Refining a helical minibinder against Mini-ribonuclease 3

The site considered here on Mini-ribonuclease 3, from Bacillota, posed a problem of mixed chemistry. Its helices displayed greasy side chains right beside acidic and basic ones, so a binder had to cover hydrophobic surface without leaving nearby charges cut off from both water and a partner. All structures and binding effects below were computed rather than measured, and they may be mistaken.

Target sequence: MEENKLEFEKEMLVSASKKSSKNTTMYSPAQLAYAGDAVYEMLVRSYIIKNNDINVNKMHRLTVKFVKAKAQAYIVSKLDNELTDEEKTIVKRGRNAKVTSSPKNAELMDYRYATGFEALVGYLYLNDELDRLMELFEKIIEIIEKDEEHENN

Starting minibinder, 81 residues: GKEEAKKKLEELRKDADKDLEELFKFLREGLKKAKEDGDDDDDSDAVKAVRRQGSLIFRRLVDRFARRKLAIIEEEEKEQQ

Here is the predicted structure of the unmutated complex.
């Protein structure tokens, strides 16, 4: 198992090629968040489809529980202790990428934190860190499904 | 308008869901077959090949979804401007 992950990382190092160090990112934090928005929605939809008989209304209700800004902000704060320093840096950059202050402090913080979460997802996806992305996604599922009591309260 | 954008997003999501179901079926059946041949559980070359192909398919689905989603959003924003 761990040897297979190392072989995967060796393939990435070969494709990253010469002179350049690993993790050469050309994307702005906003671009990472855009990619992460799409990636995360697709992961959530895949999970829900696997576990449910589906109609349009049910997909919407279940998907929103994962993807709304308040949920993403909650998720990323619950993941904080699970993130590496590099991942925390990406979240911070996404959180600071766009400040379109509209009104209330709580809404602004939710949007900022959600953007940070999406930037992390996009970063992992675009750097081909799919094993890590799936590891975090499993934890995200636990956070959301365990904390249905929290949302009901 | 907004109603047309909502309908286009809904259609996009239905198409994505269908493609995801097909990908999930591919992964389940491929991994099951690879492990039933199995001397080793999840270290085999057959398991690695199925996962790699699944990842490539998933990326195509995500890229298409992202491009189509962006196109719908940009079209709506132009109408608002």
């Amino acid at each position: 198992m761990e040897e297979n992950k190392l072989e995967f990382e060796k393939e990435m190092l070969v494709s990253a090629s010469k002179k350049s160090s690993k993790n050469t990112t050309m994307y702005s934090p906003a671009q990472l968040a855009y990619a992460g928005d799409a990636v995360y929605e697709m992961l959530v939809r895949s999970y829900i489809i696997k576990n449910n008989d589906i109609n349009v209304n049910k997909m919407h209700r279940l998907t929103v529980k994962f993807v709304k800004a308040k949920a993403q902000a909650y998720i990323v704060s619950k993941l904080d202790n699970e993130l590496t320093d590099e991942e925390k840096t990406i979240v911070k950059r996404g959180r600071n990428a766009k400040v379109t202050s509209s009104p209330k402090n709580a809404e602004l913080m939710d949007y900022r934190y959600a953007t940070g979460f999406e930037a992390l997802v996009g970063y992992l996806y675009l750097n081909d860190e799919l094993d890590r992305l799936m590891e975090l996604f499993e934890k995200i599922i636990e956070i959301i499904e365990k904390d249905e009591e929290h949302e009901n309260n | 308008g907004k109603e047309e954008a909502k309908k286009k997003l809904e259609e996009l999501r239905k198409d994505a869901d269908k493609d995801l179901e097909e990908l999930f079926k591919f992964l389940r059946e491929g991994l099951k077959k690879a492990k039933e041949d199995g001397d080793d559980d999840d270290d085999s070359d057959a398991v690695k090949a199925v996962r790699r192909q699944g990842s490539l398919i998933f990326r195509r689905l995500v890229d298409r979804f992202a491009r189509r989603k962006l196109a719908i959003i940009e079209e709506e924003e132009k109408e608002q401007q």

The binder met the site with two helices. Leu20 on the first, and Phe58, Val62 and Phe65 on the second, gathered around the target's Met42, with salt bridges nearby. Each variant was made from the best design so far, the baseline, and compared with it. Mutations always refer to the binder.

L20G was predicted to diminish binding sharply. Leu20 had rested against target Met42, Arg45, Ser46 and Ile49, whereas the variant could not be placed reliably on the target. Glycine has no side chain and tends to loosen helices, so it probably cost both packing and rigidity.

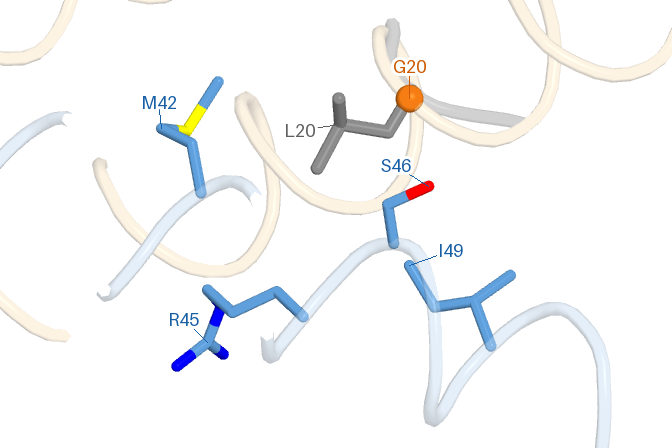
L20G laid onto the earlier pose, with the old side chain in gray, the new residue in orange, and target Met42, Arg45, Ser46 and Ile49 in blue. Here and below, any dashes link polar atoms that lie close in one sampled model; some don't hold up in repeat predictions, and the text doesn't count them.

V62W greatly diminished predicted binding. Val62 had nestled among target Val39, Met42 and Tyr125, and no convincing complex emerged with tryptophan. Its double ring was probably too large for that space.

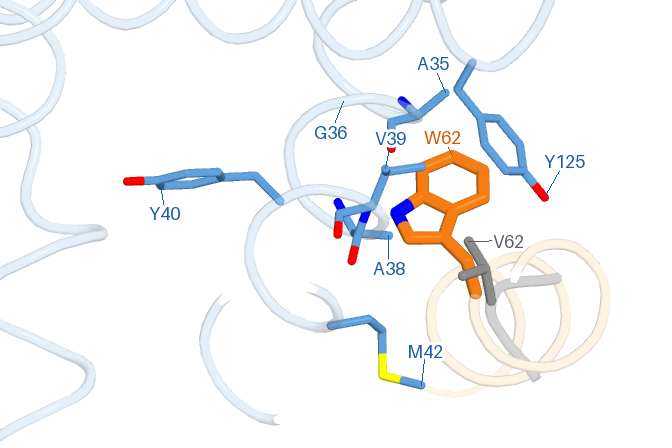
V62W overlaid on the earlier pose, near target Ala38, Val39, Met42 and Tyr125.

With D17E, binding was predicted to diminish steeply. Asp17, on the first helix, had formed a salt bridge with target Arg45 and leaned on Ile49. Glutamate kept the charge but added a methylene group, which may have upset the geometry, although the variant's placement was too uncertain to show this.

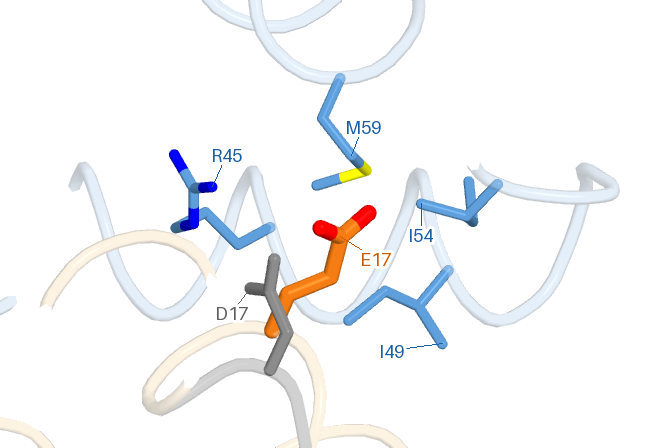
D17E superimposed on the earlier pose, beside target Arg45, Ile49 and Met59.

R59Y, L61M and F65L, all on the second helix, were together predicted to diminish binding severely. Arg59 had paired with target Asp128 and lain against Tyr125, Leu61 had only grazed target Met42, and Phe65 had covered target Ala38, Glu41 and Met42. The variant had no dependable bound structure. Losing the charge at 59 or the ring at 65 might have mattered, but this comparison could not separate the mutations.

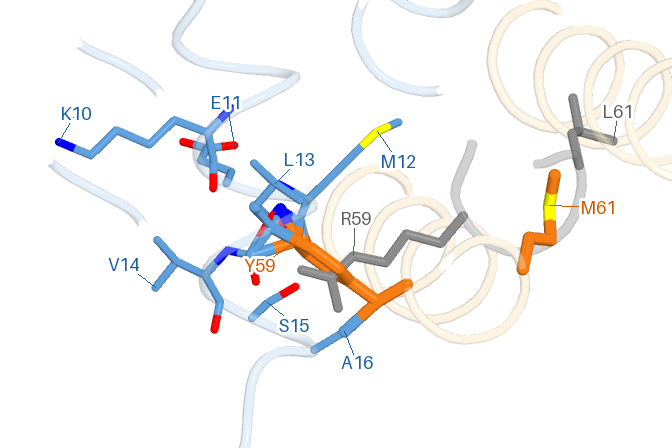
R59Y and L61M, shown with target residues Lys10 through Ala16.

The charge reversal K69D strongly diminished computed binding. From the second helix, Lys69 had made salt bridges to target Asp37 and Glu41. No clear binding arrangement remained, plausibly because aspartate replaced attraction to this acidic patch with repulsion.

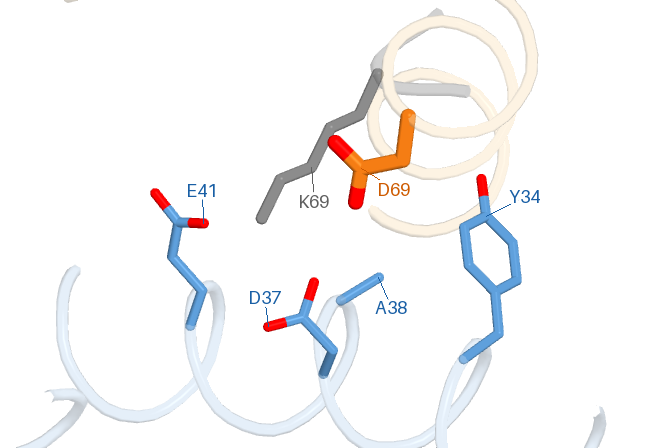
K69D laid onto the earlier pose, with target Tyr34, Asp37, Ala38 and Glu41.

F65M was predicted to diminish binding by a wide margin. Phenylalanine had spread a flat, rigid face over target Ala38, Glu41 and Met42, and the variant found no reliable fit. Methionine is also hydrophobic, but its slender, flexible chain may have covered that surface poorly.

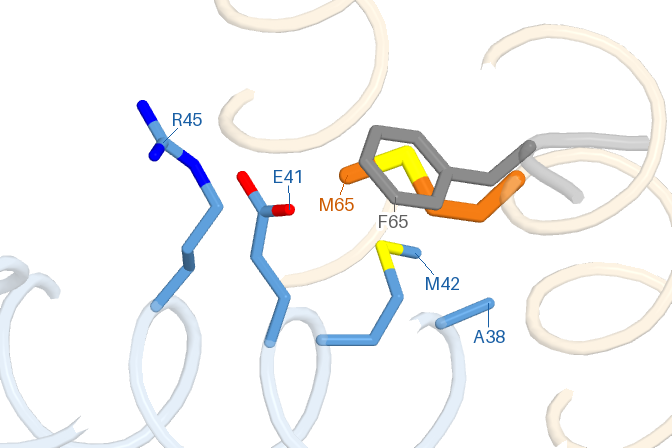
F65M overlaid on the earlier pose, near target Ala38, Glu41, Met42 and Arg45.

Combining D17I, D42L and K48R greatly diminished predicted binding. The binder's Asp42, in a loop, and Lys48, on the second helix, had made no lasting contact with the target, while isoleucine at 17 could not keep the salt bridge to target Arg45. That made D17I the natural suspect, but it was not isolated, and the complex was too uncertain to inspect.

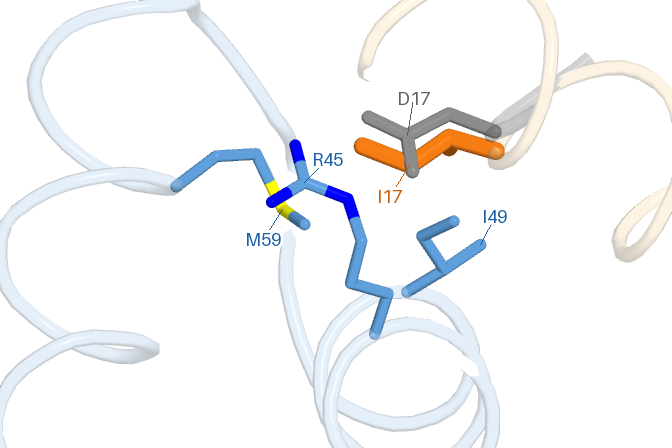
D17I superimposed on the earlier pose, beside target Arg45, Ile49 and Met59.

On its own, F65L was predicted to diminish binding sharply. The ring that had met target Ala38, Glu41 and Met42 was gone, and no trustworthy placement was found. With methionine and leucine both faring poorly, the position seemed to depend on phenylalanine's size or shape as well as its greasiness.

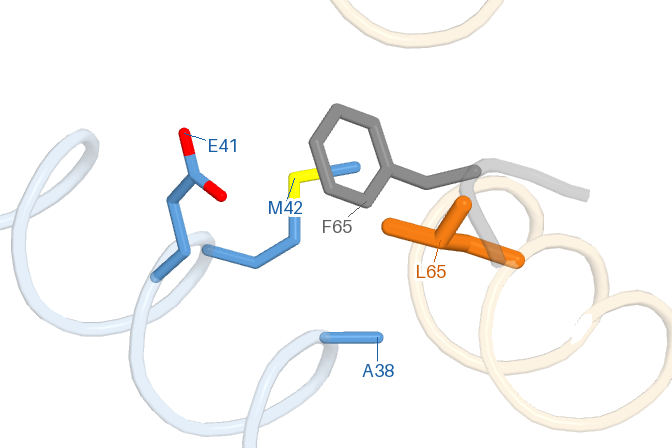
F65L with target Ala38, Glu41 and Met42.

The charge reversal K14E was predicted to boost binding, and this variant replaced the starting design as the baseline. Lys14, on the first helix, had only brushed target Val56, whereas glutamate settled against it. The closer packing may have helped, though a contact with uncharged valine did not explain what the new charge contributed.

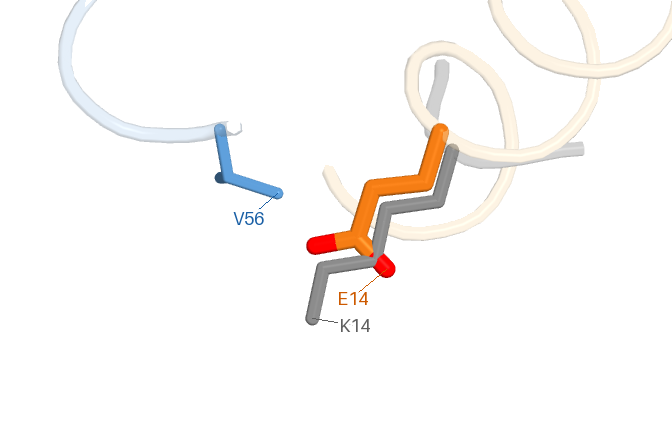
K14E beside target Val56, with the old binder laid onto the new pose.

L20V diminished modelled binding severely. The binder shifted, and valine still reached target Ser46 and Ile49 but lost Met42 and Arg45. Together with the glycine result, this suggested that position 20 needed leucine's length to reach the middle of the site.

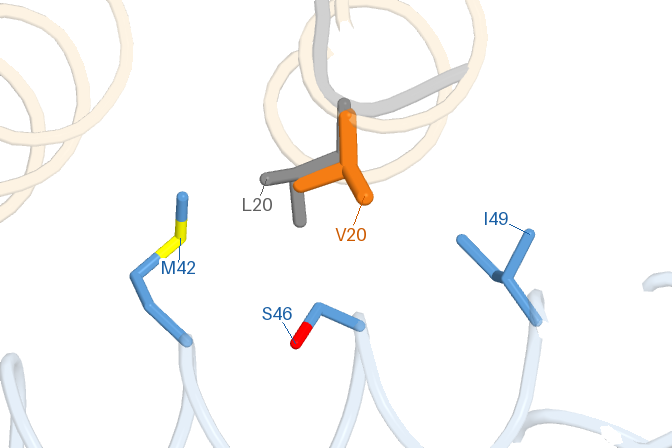
L20V near target Met42, Ser46 and Ile49, with the old binder overlaid on the new pose.

F65M, now on the baseline carrying Glu14, was again predicted to diminish binding greatly. Methionine kept target Ala38 but lost Glu41 and Met42. As the binder moved, its Phe24 and Leu27 met target Phe8 and its Ser55 met target Met12, while its Arg13, Ala16 and Asp17 lost their packing against target Arg45, Met42 and Ile49, respectively. Gains at the edge apparently did not repay losses at the center.

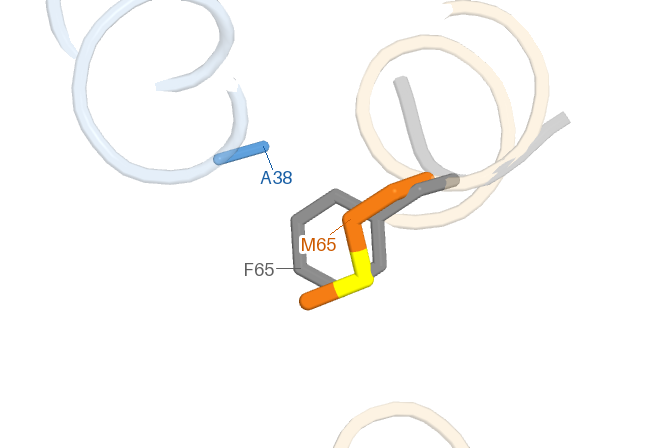
F65M beside target Ala38, with the old binder laid onto the new pose.

S55A, F58Y and L70S, all on the second helix, were jointly predicted to boost binding, and all three entered the baseline. Ala55 lay against target Met12, where serine had lacked a steady partner. Phe58 had touched target Met42 and Leu43, but Tyr58 instead met Met12, Leu13 and Ser46, hydrogen bonding to the last, presumably through its hydroxyl. Ser70 gave up most of leucine's contact with target Tyr34.

The binder also shifted, bringing its Phe24 and Leu27 onto target Phe8 and its Arg51 into a salt bridge with target Glu11. Engaging this N-terminal stretch while retaining Phe65 may have been the advantage, but no single mutation could be credited.

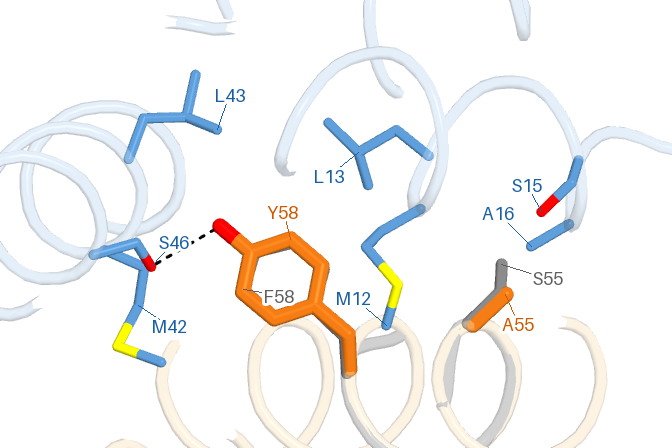
F58Y and S55A near target Met12, Leu13, Met42 and Ser46, with the old binder overlaid on the new pose.

Repeated on this baseline, D17E was predicted to diminish binding, though less drastically than before. Glutamate preserved the salt bridge to target Arg45 and the contact with Ile49, and it reached Met59, but it no longer packed against Arg45. The shorter acid seemed to fit better, even though either could supply the charge.

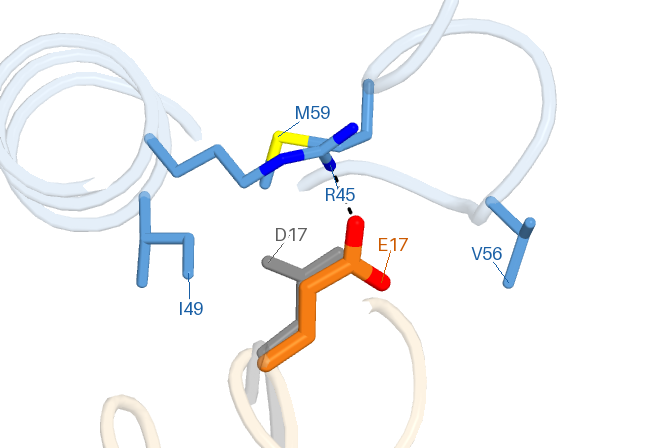
D17E with target Arg45, Ile49, Val56 and Met59.

V62I boosted predicted binding and was carried forward. Isoleucine touched the same target residues as valine: Val39, Met42 and Tyr125. The partners alone therefore did not explain the gain, but one extra carbon may have filled a small gap that could not hold tryptophan.

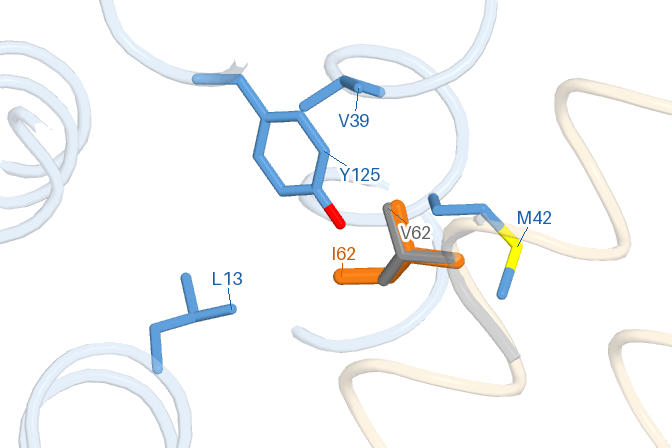
V62I among target Leu13, Val39, Met42 and Tyr125.

With L20Y, binding was predicted to diminish steeply. Leucine had been in close contact with target Met42, Arg45 and Ile49, whereas tyrosine merely skimmed Ile49. The binder moved, and its Arg59 lost its hydrogen bond and packing with target Tyr125. An oversized side chain on one helix had apparently disturbed the other.

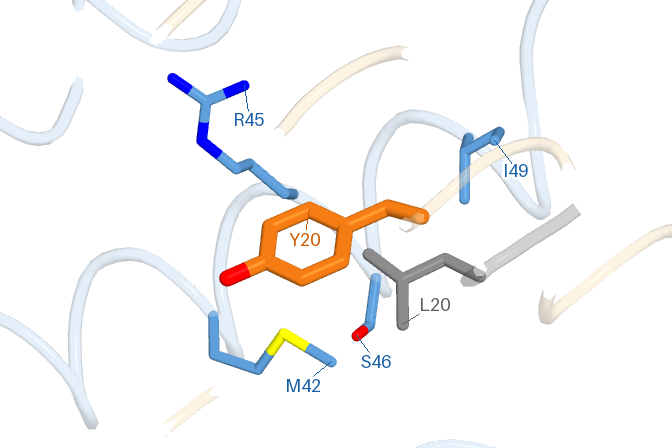
L20Y with target Met42, Arg45, Ser46 and Ile49.

Together, L31M, R59E and I73T were predicted to diminish binding severely. Leu31, on the first helix, had rested on target Phe8, Arg59 had engaged target Tyr125 and Asp128, and Ile73, on the second helix, had lacked a regular partner. The variant gave no credible complex. Repulsion between Glu59 and target Asp128 was a plausible cause, although the other mutations could have contributed.

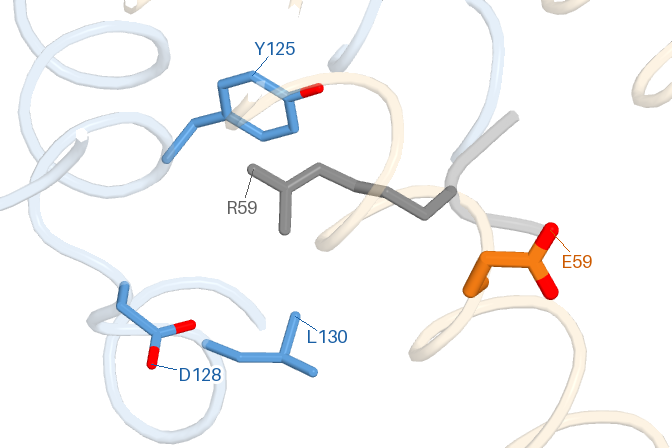
R59E with target Tyr125, Asp128 and Leu130.

The best design overall carried K14E, S55A, F58Y, V62I and L70S, which together were predicted to boost binding greatly over the start. Its interface was modelled with confidence.

Final sequence: GKEEAKKKLEELREDADKDLEELFKFLREGLKKAKEDGDDDDDSDAVKAVRRQGALIYRRLIDRFARRKSAIIEEEEKEQQ

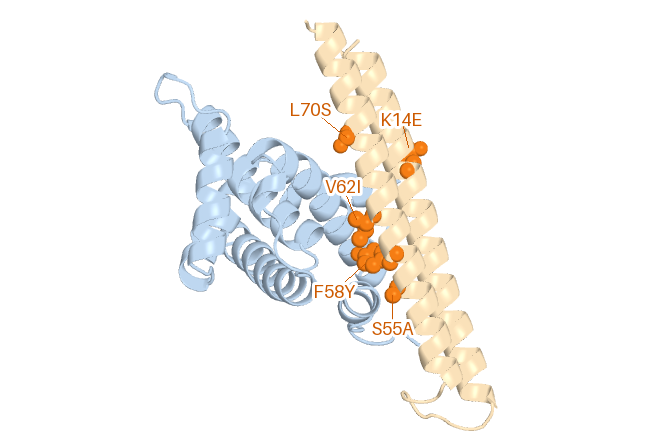
The whole final complex, with the target in pale blue, the binder in pale orange and the side chains that differ from the start as orange spheres.

For this target, the predictions favored a closely fitted hydrophobic core around its Met42. On the binder, that meant leucine at 20, isoleucine at 62 and phenylalanine at 65. They also favored reaching target Phe8, Met12 and Ser46, as the binder did with Phe24, Leu27, Leu31, a small Ala55 and a hydrogen-bonding Tyr58, although the last two were only tested together with Ser70.

Around the core, the favored design matched charges: binder Asp17 with target Arg45, Arg59 with target Asp128, Lys69 with target Asp37 and Glu41, and the unvaried Arg13 and Arg51 with target Glu41 and Glu11. Glutamate was preferred to lysine at 14. The predictions argued against shrinking position 20, putting bulky rings at 20 or 62, replacing the ring at 65 with a nonaromatic chain, lengthening Asp17, or setting acids opposite the target's acids.